Student: A phenylalanine on one of the target's helices, right beside an arginine, marks the site we are looking at. The target is a HAD family phosphatase from Limisphaerales, possibly just one domain of it, and its partner is a 63-residue minibinder.

Target sequence: MPTSPVVGAVIFDMDGVLVNSEPLHERAFRETLAELGYPDGAGLNFQDYVGRSDHELWEDFARIHRPPVPVAALMARKRERFLRLLASEQPWYPGALWLVRTLHGRWPLGLASGSERPVIDAVLEGTGLRSCFQAILSGAEVPRGKPAPDIFLRTARFLGVPPERCWVIEDSLPGIAAARAAGMFVIAVPNTHPRDALRNADHVAADYFAIARLLGVEPEGVQGP

Starting binder: MIKLLIRYFKRPGNERLFEIAKKLFKGEELSEDDQEIFDYQKKHGILNKDKENFKRIKEIADE

Predicted complex (target, then binder):
């Protein structure tokens, strides 16, 4: 007897779900800091900011070091460097691209990312997935970032789907917490953390094909690289 | 345009957008909340007049 939640929408996180971007974010940060005269990281631990907005990191940097440039300029310099790395490496998860295309047309899809709009735009352009998403939200466009539920609630609102009918695909602890706080069903992918660190999700999927099966979508054939 | 969108919105999860489309077809005014959803979808989402997006909606609606 099936007892699965009724699916009204699927909301994707971007970093660690569509794109293996965390190493590139860290490189862009370190290179930007070195360019600013802080080759040793400026006393900041990048891991404290994983799954959070770049704005939060640069605000902390500015508070500590009082640079002669505004936070917006720091963000722009890091963003420019990140975008160059992204364009050259194209670190997409092939299973995620497949899943988005497979679900498109079956349910409304949303994208809810802590990244800035220009970064989101670059990923969507590079993957060709923009037209698959009926709502696309940046963490810069909500009052509170993950683990607050704001981004997921607003994504669901623009999709026109109640939160209890939204499924979220996430890779990060703050993201899982945000989706649960929003009252949504959360599927974690172990791209960034091992499975046992993701137990606060409703389900931990072995891969993107497992997610499709959980949604009742059975691909006739599996095509890998 | 409205008829195409009505066919598209019959798919699961689009129930609220379907109701919005019906109100527009009848010439009814939208609530403030429905207007915000419509405006978003018109500017950024499924109702955007981008030729690529419009073609995709048509393909899905014709299934």
């Amino acid at each position: 007897m099936p007892t699965s939640p009724v699916v009204g929408a699927v909301i994707f996180d971007m970093d660690g779900v569509l794109v293996n971007s965390e190493p590139l974010h860290e490189r862009a940060f370190r290179e930007t800091l070195a360019e600013l005269g802080y080759p040793d990281g400026a006393g900041l631990n990048f891991q404290d900011y994983v799954g959070r907005s770049d704005h939060e990191l640069w605000e902390d940097f500015a508070r500590i070091h009082r640079p002669p440039v505004p936070v917006a300029a720091l963000m722009a310099r890091k963003r420019e460097r990140f975008l160059r790395l992204l364009a050259s490496e194209q670190p997409w998860y092939p299973g995620a691209l497949w899943l988005v295309r497979t679900l498109h047309g079956r349910w409304p899809l949303g994208l809810a990312s802590g990244s800035e709009r220009p970064v989101i735009d670059a990923v969507l352009e590079g993957t060709g997935l923009r037209s698959c998403f009926q709502a696309i939200l940046s963490g810069a466009e909500v009052p509170r970032g993950k683990p607050a539920p704001d981004i997921f609630l607003r994504t669901a609102r623009f999709l026109g789907v109640p939160p209890e009918r939204c499924w979220v695909i996430e890779d990060s602890l703050p993201g899982i917490a945000a989706a649960r706080a929003a009252g949504m069903f959360v599927i974690a992918v172990p791209n960034t953390h091992p499975r046992d660190a993701l137990r606060n999700a409703d389900h931990v999927a072995a891969d993107y094909f497992a997610i499709a099966r959980l949604l009742g979508v059975e691909p006739e054939g599996v095509q890998g690289p | 345009m409205i008829k195409l969108l009505i066919r598209y919105f019959k798919r699961p999860g689009n129930e609220r957008l379907f109701e919005i489309a019906k109100k527009l077809f009848k010439g009814e005014e939208l609530s403030e909340d429905d207007q915000e959803i419509f405006d978003y979808q018109k500017k950024h989402g499924i109702l955007n007049k981008d030729k690529e997006n419009f073609k995709r909606i048509k393909e899905i609606a014709d299934e």

How do the two meet?

Tutor: That pair is the target's F158 and R157. The binder's third helix lies against them and reaches the target's Q134, A135 and I136, while other binder residues approach H104, G105, P108, G160 and R165. All structures and effects on binding here are computed, not measured. Each step is compared with the best design so far, which we call the reference.

Student: The binder's Q41, in helix 3, hydrogen-bonds to the backbone of the target's Q134 and F158. Is predicted binding lower or higher after Q41L?

Tutor: Much lower, and the swap is dropped. The variant has no reliable placement on the target. Leucine is similar in size to glutamine but has no amide, so it probably leaves those backbone groups without a partner.

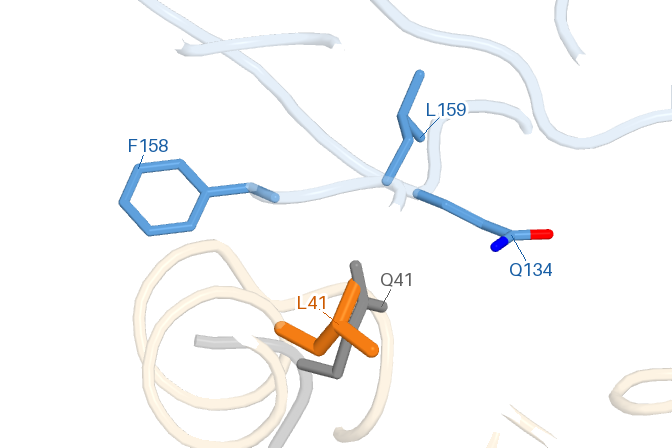
Q41L laid onto the reference pose near target Q134, F158 and L159, with the old side chain gray, the new one orange and target residues blue. In every panel, a dashed line is a polar contact in that particular model; the text counts only contacts that most of the models share.

Student: R11, in binder helix 1, only grazes the target's G105. Is binding gained or reduced with R11H?

Tutor: Sharply reduced, by prediction, so R11 stays. No convincing complex emerges, and such a faint contact doesn't explain why. Arginine's charge or its liking for helices may matter.

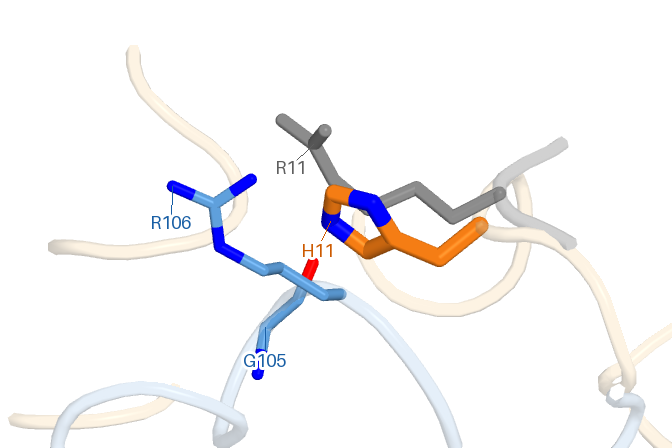
R11H beside target G105 and R106.

Student: Next to it, the binder's P12 brushes the target's G8, R106, W107 and P108. Does P12T impair binding?

Tutor: Yes, modelled binding is impaired, and the reference keeps its proline. The variant's position is uncertain. Threonine frees a backbone that proline restrains, but these light contacts don't reveal why that fares worse here.

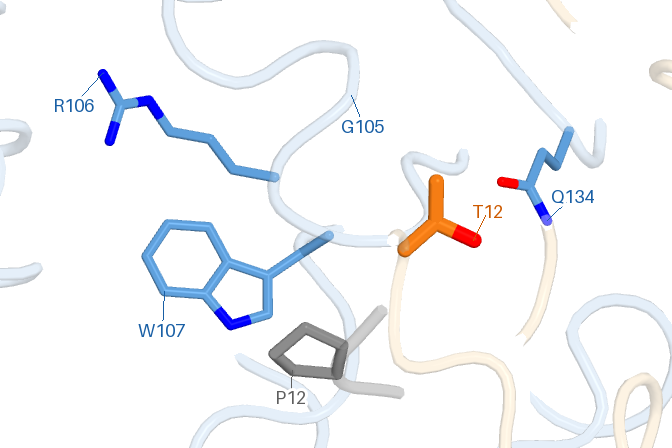
P12T laid onto the reference pose near target G105, R106, W107 and Q134.

Student: E36, in binder helix 3, forms a salt bridge with the target's R157 and rests against F158. Is binding lower or higher after E36A?

Tutor: It is predicted to be lower, with no dependable pose, and E36 stays. Alanine lacks both the negative charge that suits the arginine and the length to lie along the ring, and either loss could contribute.

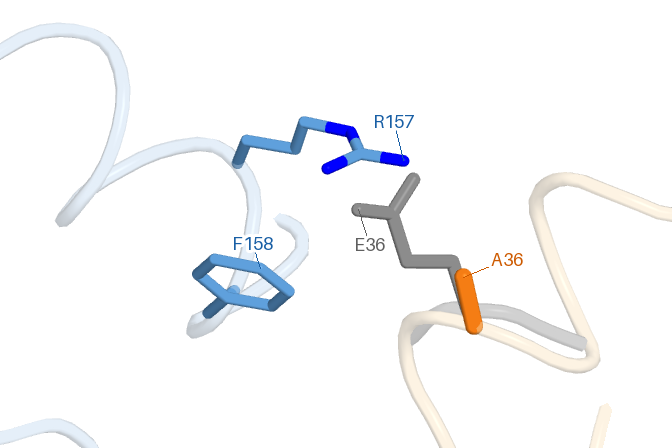
E36A beside target R157 and F158.

Student: The binder's Y8, in helix 1, hydrogen-bonds to the target's Q134. Is binding gained or reduced with Y8F?

Tutor: Reduced, in the calculation, so we keep tyrosine. The variant doesn't dock convincingly. Only the hydroxyl is removed, which suggests that this design benefits from its bond to Q134.

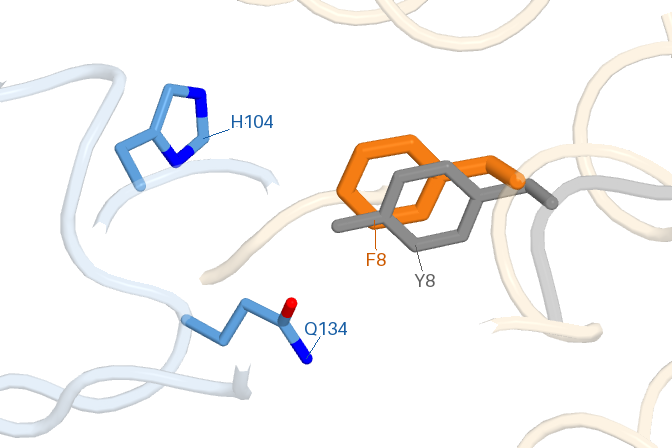
Y8F beside target H104 and Q134.

Student: R16, in binder helix 2, lies against the target's G160. Does R16N impair binding?

Tutor: Yes, the predicted loss is large, and the swap is discarded. No clear binding arrangement remains. Asparagine may be too short to cover the backbone that glycine leaves exposed, and it also gives up charge and suits helices less well.

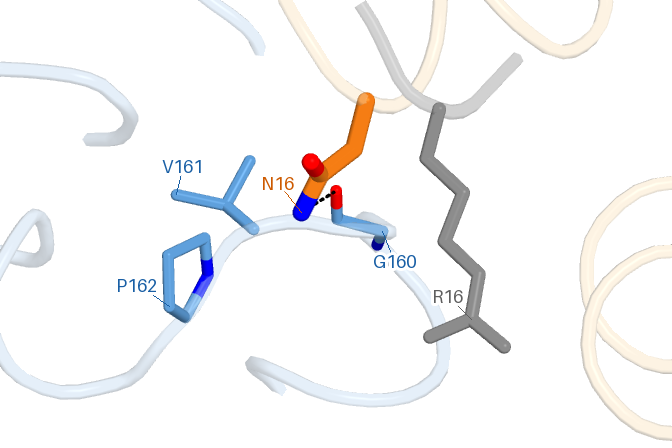
R16N beside target G160, V161 and P162.

Student: I60, in binder helix 4, sits against the target's H104 and G105. Is binding lower or higher after I60F?

Tutor: Neither; the prediction is essentially the same, and the reference stands. F60 touches the same residues, and elsewhere the binder's D33 gains packing against the target's R157. This edge seems to have room for a ring without rewarding it.

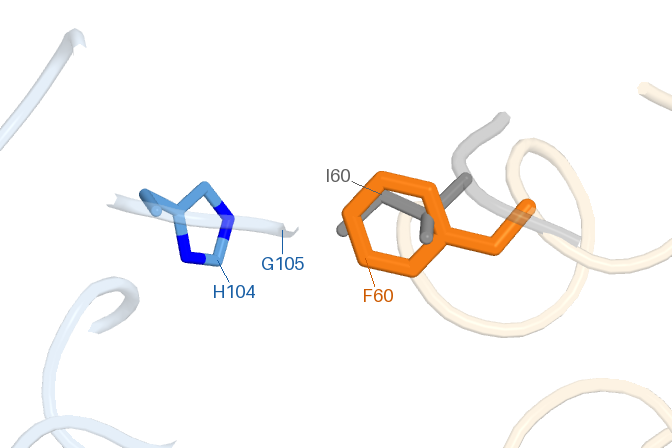
I60F beside target H104 and G105.

Student: The binder's loop residue G13 lightly touches the target's G8, P108, V161 and R165. Its D33, in helix 3, has a salt bridge to the target's R157, and its N53, in helix 4, skims the target's S131. Is binding gained or reduced with G13S/D33E/N53G?

Tutor: We expect it to be reduced, and none of these is kept. The complex is poorly defined. Serine could crowd the loop, glutamate could shift the salt bridge, or glycine could loosen the helix, but this step can't separate them.

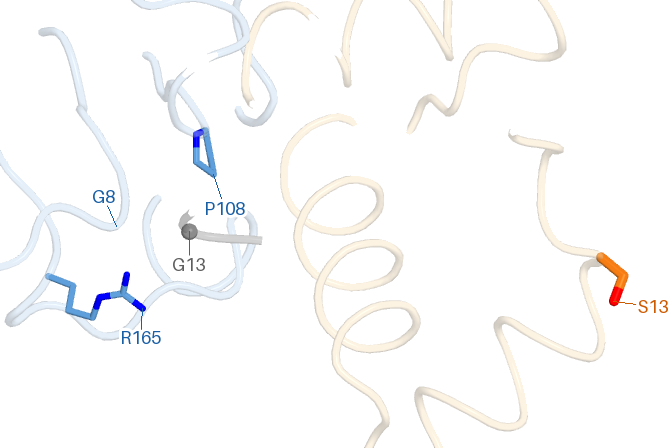
G13S laid onto the reference pose near target G8, P108 and R165.

Student: N14, in that same binder loop, leans on the target's P108. Does N14Q impair binding?

Tutor: No, it improves predicted binding, and this becomes the reference. Q14 still leans on P108 and adds a hydrogen bond to the target's Q134, probably because the extra methylene brings its amide within reach. Meanwhile, the binder's Y8 loses its bond to Q134, and its I60 loses packing on the target's H104, so neither contact seems indispensable.

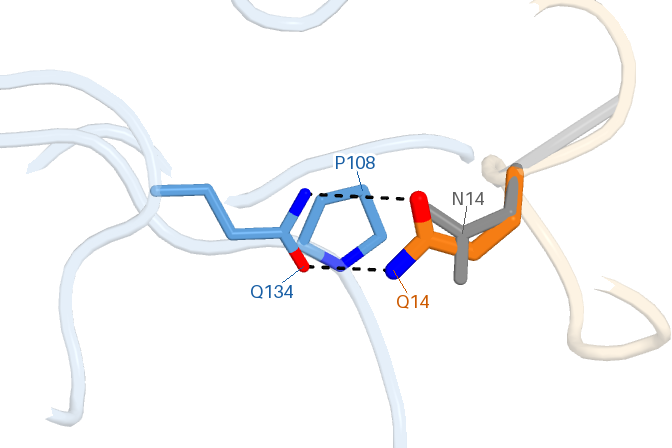
N14Q beside target P108 and Q134.

Student: Y40, in binder helix 3, nestles against the target's A135 and F158 and hydrogen-bonds to the backbone of I136. Is binding lower or higher after Y40S?

Tutor: Far lower in the model, with no trustworthy pose, so Y40 stays. Serine has a hydroxyl too, but the tyrosine ring both covers nonpolar surface and carries its hydroxyl out to the strand. Serine probably manages neither.

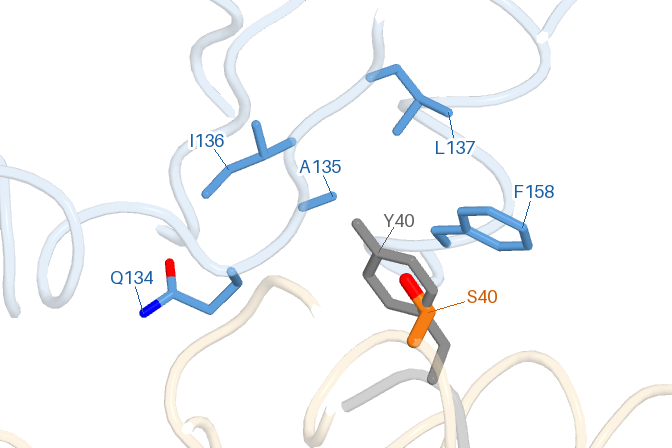
Y40S beside target Q134, A135, I136, L137 and F158.

Student: The binder's Y8 now only brushes the target's Q134. In helix 3, its I37 grazes the target's R157 and F158, and its Q41 still bonds to the backbone of Q134 and F158. Is binding gained or reduced with Y8K/I37T/Q41V?

Tutor: Greatly reduced, as computed, and the set is dropped. The binder finds no settled position. Valine lacks the amide, as leucine did, so Q41V is a plausible cause, though the other swaps may share the blame.

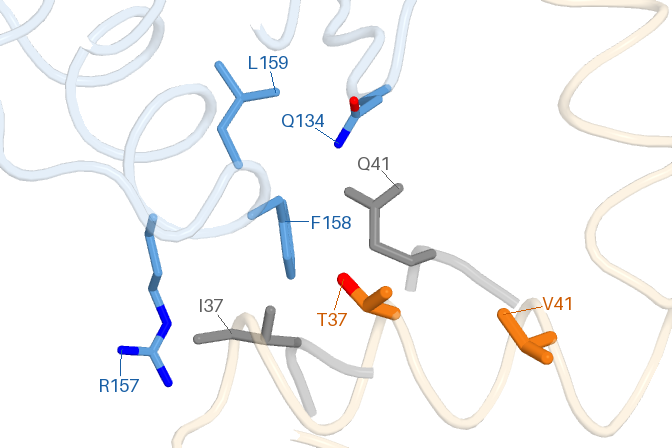
Q41V and I37T laid onto the reference pose near target Q134, R157, F158 and L159.

Student: The binder's K43 in helix 3, F54 in helix 4 and E63 at the chain's end have no lasting contact with the target. Does K43N/F54Y/E63R impair binding?

Tutor: No, binding is predicted to improve, and all three join Q14 in the reference. The new residues also make no steady contact, though the binder's I60 regains its packing on the target's H104. An indirect effect on fold or charge is possible, but the contacts don't settle it, and no single swap can take the credit.

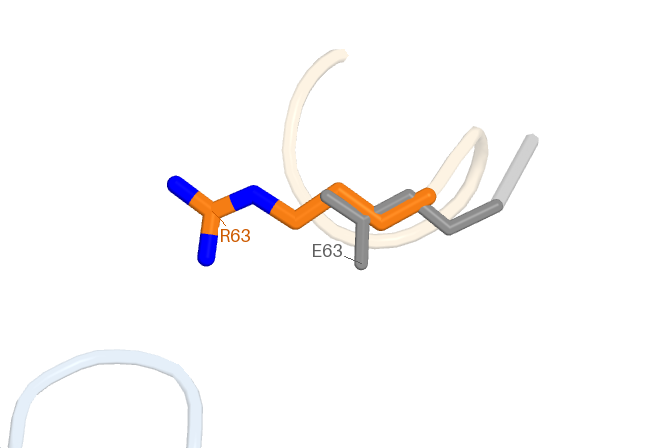
E63R, with no target residue close enough to be drawn.

Student: The binder's I37 now makes glancing contact with the target's R157, F158 and G160. Is binding lower or higher after I37V?

Tutor: Predicted binding is lower, so isoleucine stays. V37 still skims R157 and F158 but no longer reaches G160. The missing methyl group may help fill the space beside the target's helix.

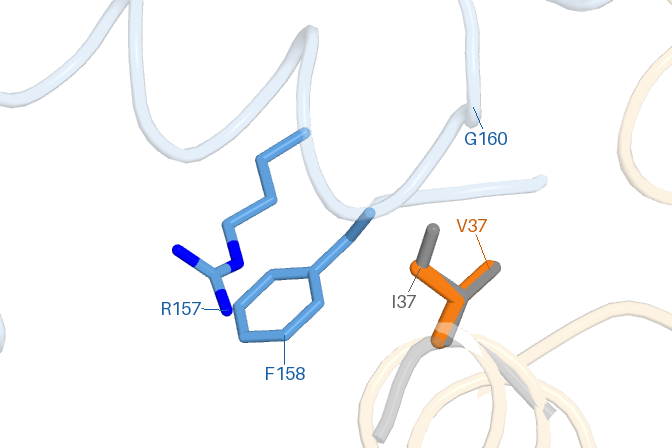
I37V beside target R157, F158 and G160.

Student: Back at the binder's Q41, with its bonds to the backbone of the target's Q134 and F158, is binding gained or reduced with Q41I?

Tutor: Heavily reduced, the prediction says, and Q41 is retained. Again the variant can't be placed with confidence. Leucine and isoleucine alone, and valine in combination, all fit the inference that nonpolar bulk can't replace this amide.

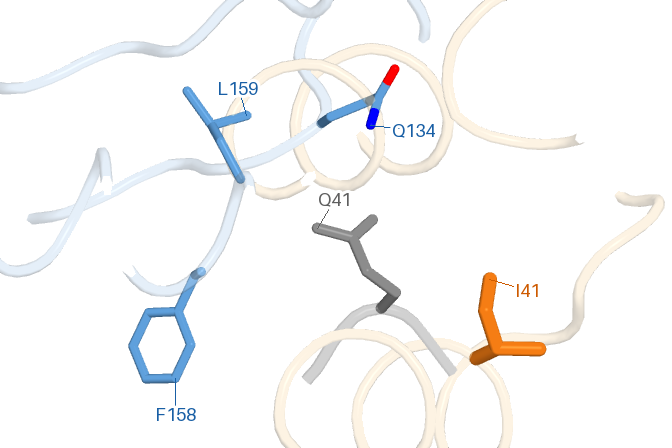
Q41I laid onto the reference pose near target Q134, F158 and L159.

Student: The binder's P12 still brushes the target's G8, R106, W107 and P108. Does P12T impair binding in the current reference?

Tutor: No, it greatly improves modelled binding and is carried forward. T12 itself only grazes G8 and P108, but its neighbours gain contacts. The binder's Q14 bonds to the backbone of the target's L159, and its E15 and R16 make backbone-to-backbone hydrogen bonds with G160, while its I60 loses packing on H104.

Removing proline may let the loop settle against the target. Since the same swap fared worse in the starting design, the benefit apparently depends on swaps kept since then. Q14 is the nearest candidate, but that is not isolated.

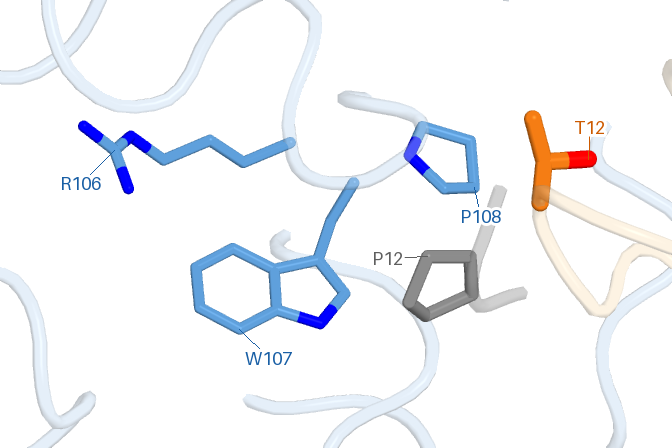
P12T beside target R106, W107 and P108.

Student: Which design is best overall?

Tutor: The one carrying P12T/N14Q/K43N/F54Y/E63R. It is predicted to bind far better than the start, with a confidently modelled interface. In it, the binder's Y8 again bonds to the target's Q134, and the backbone of its G13 bonds to the target's R165.

Final binder: MIKLLIRYFKRTGQERLFEIAKKLFKGEELSEDDQEIFDYQKNHGILNKDKENYKRIKEIADR

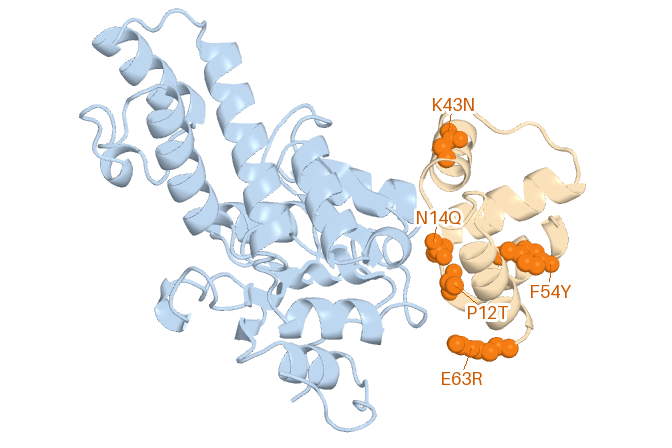
The whole final complex, with the target pale blue, the binder pale orange and side chains that differ from the start as orange spheres.

Student: So what does this target want from a binder?

Tutor: The predictions favor a binder that pairs with exposed target backbone while packing around F158. Binder helix 3 carries that core. It needs an amide at Q41 for the backbone of Q134 and F158, and a ring with a hydroxyl at Y40 for A135, F158 and I136. Acidic D33 and E36 meet the target's R157, with isoleucine filling in at binder position 37.

Nearby, they favor the binder's Q14 reaching the target's Q134 and L159, with Y8 keeping its hydroxyl and R11 and R16 staying arginine. The binder's E15 pairs with the target's R165, and the backbone of E15 and R16 meets G160. Threonine at binder position 12 is favored only alongside the other retained swaps.

They argue against nonpolar residues at binder position 41 and shorter side chains at 16, 36, 37 and 40, while a ring at 60 brings no expected gain.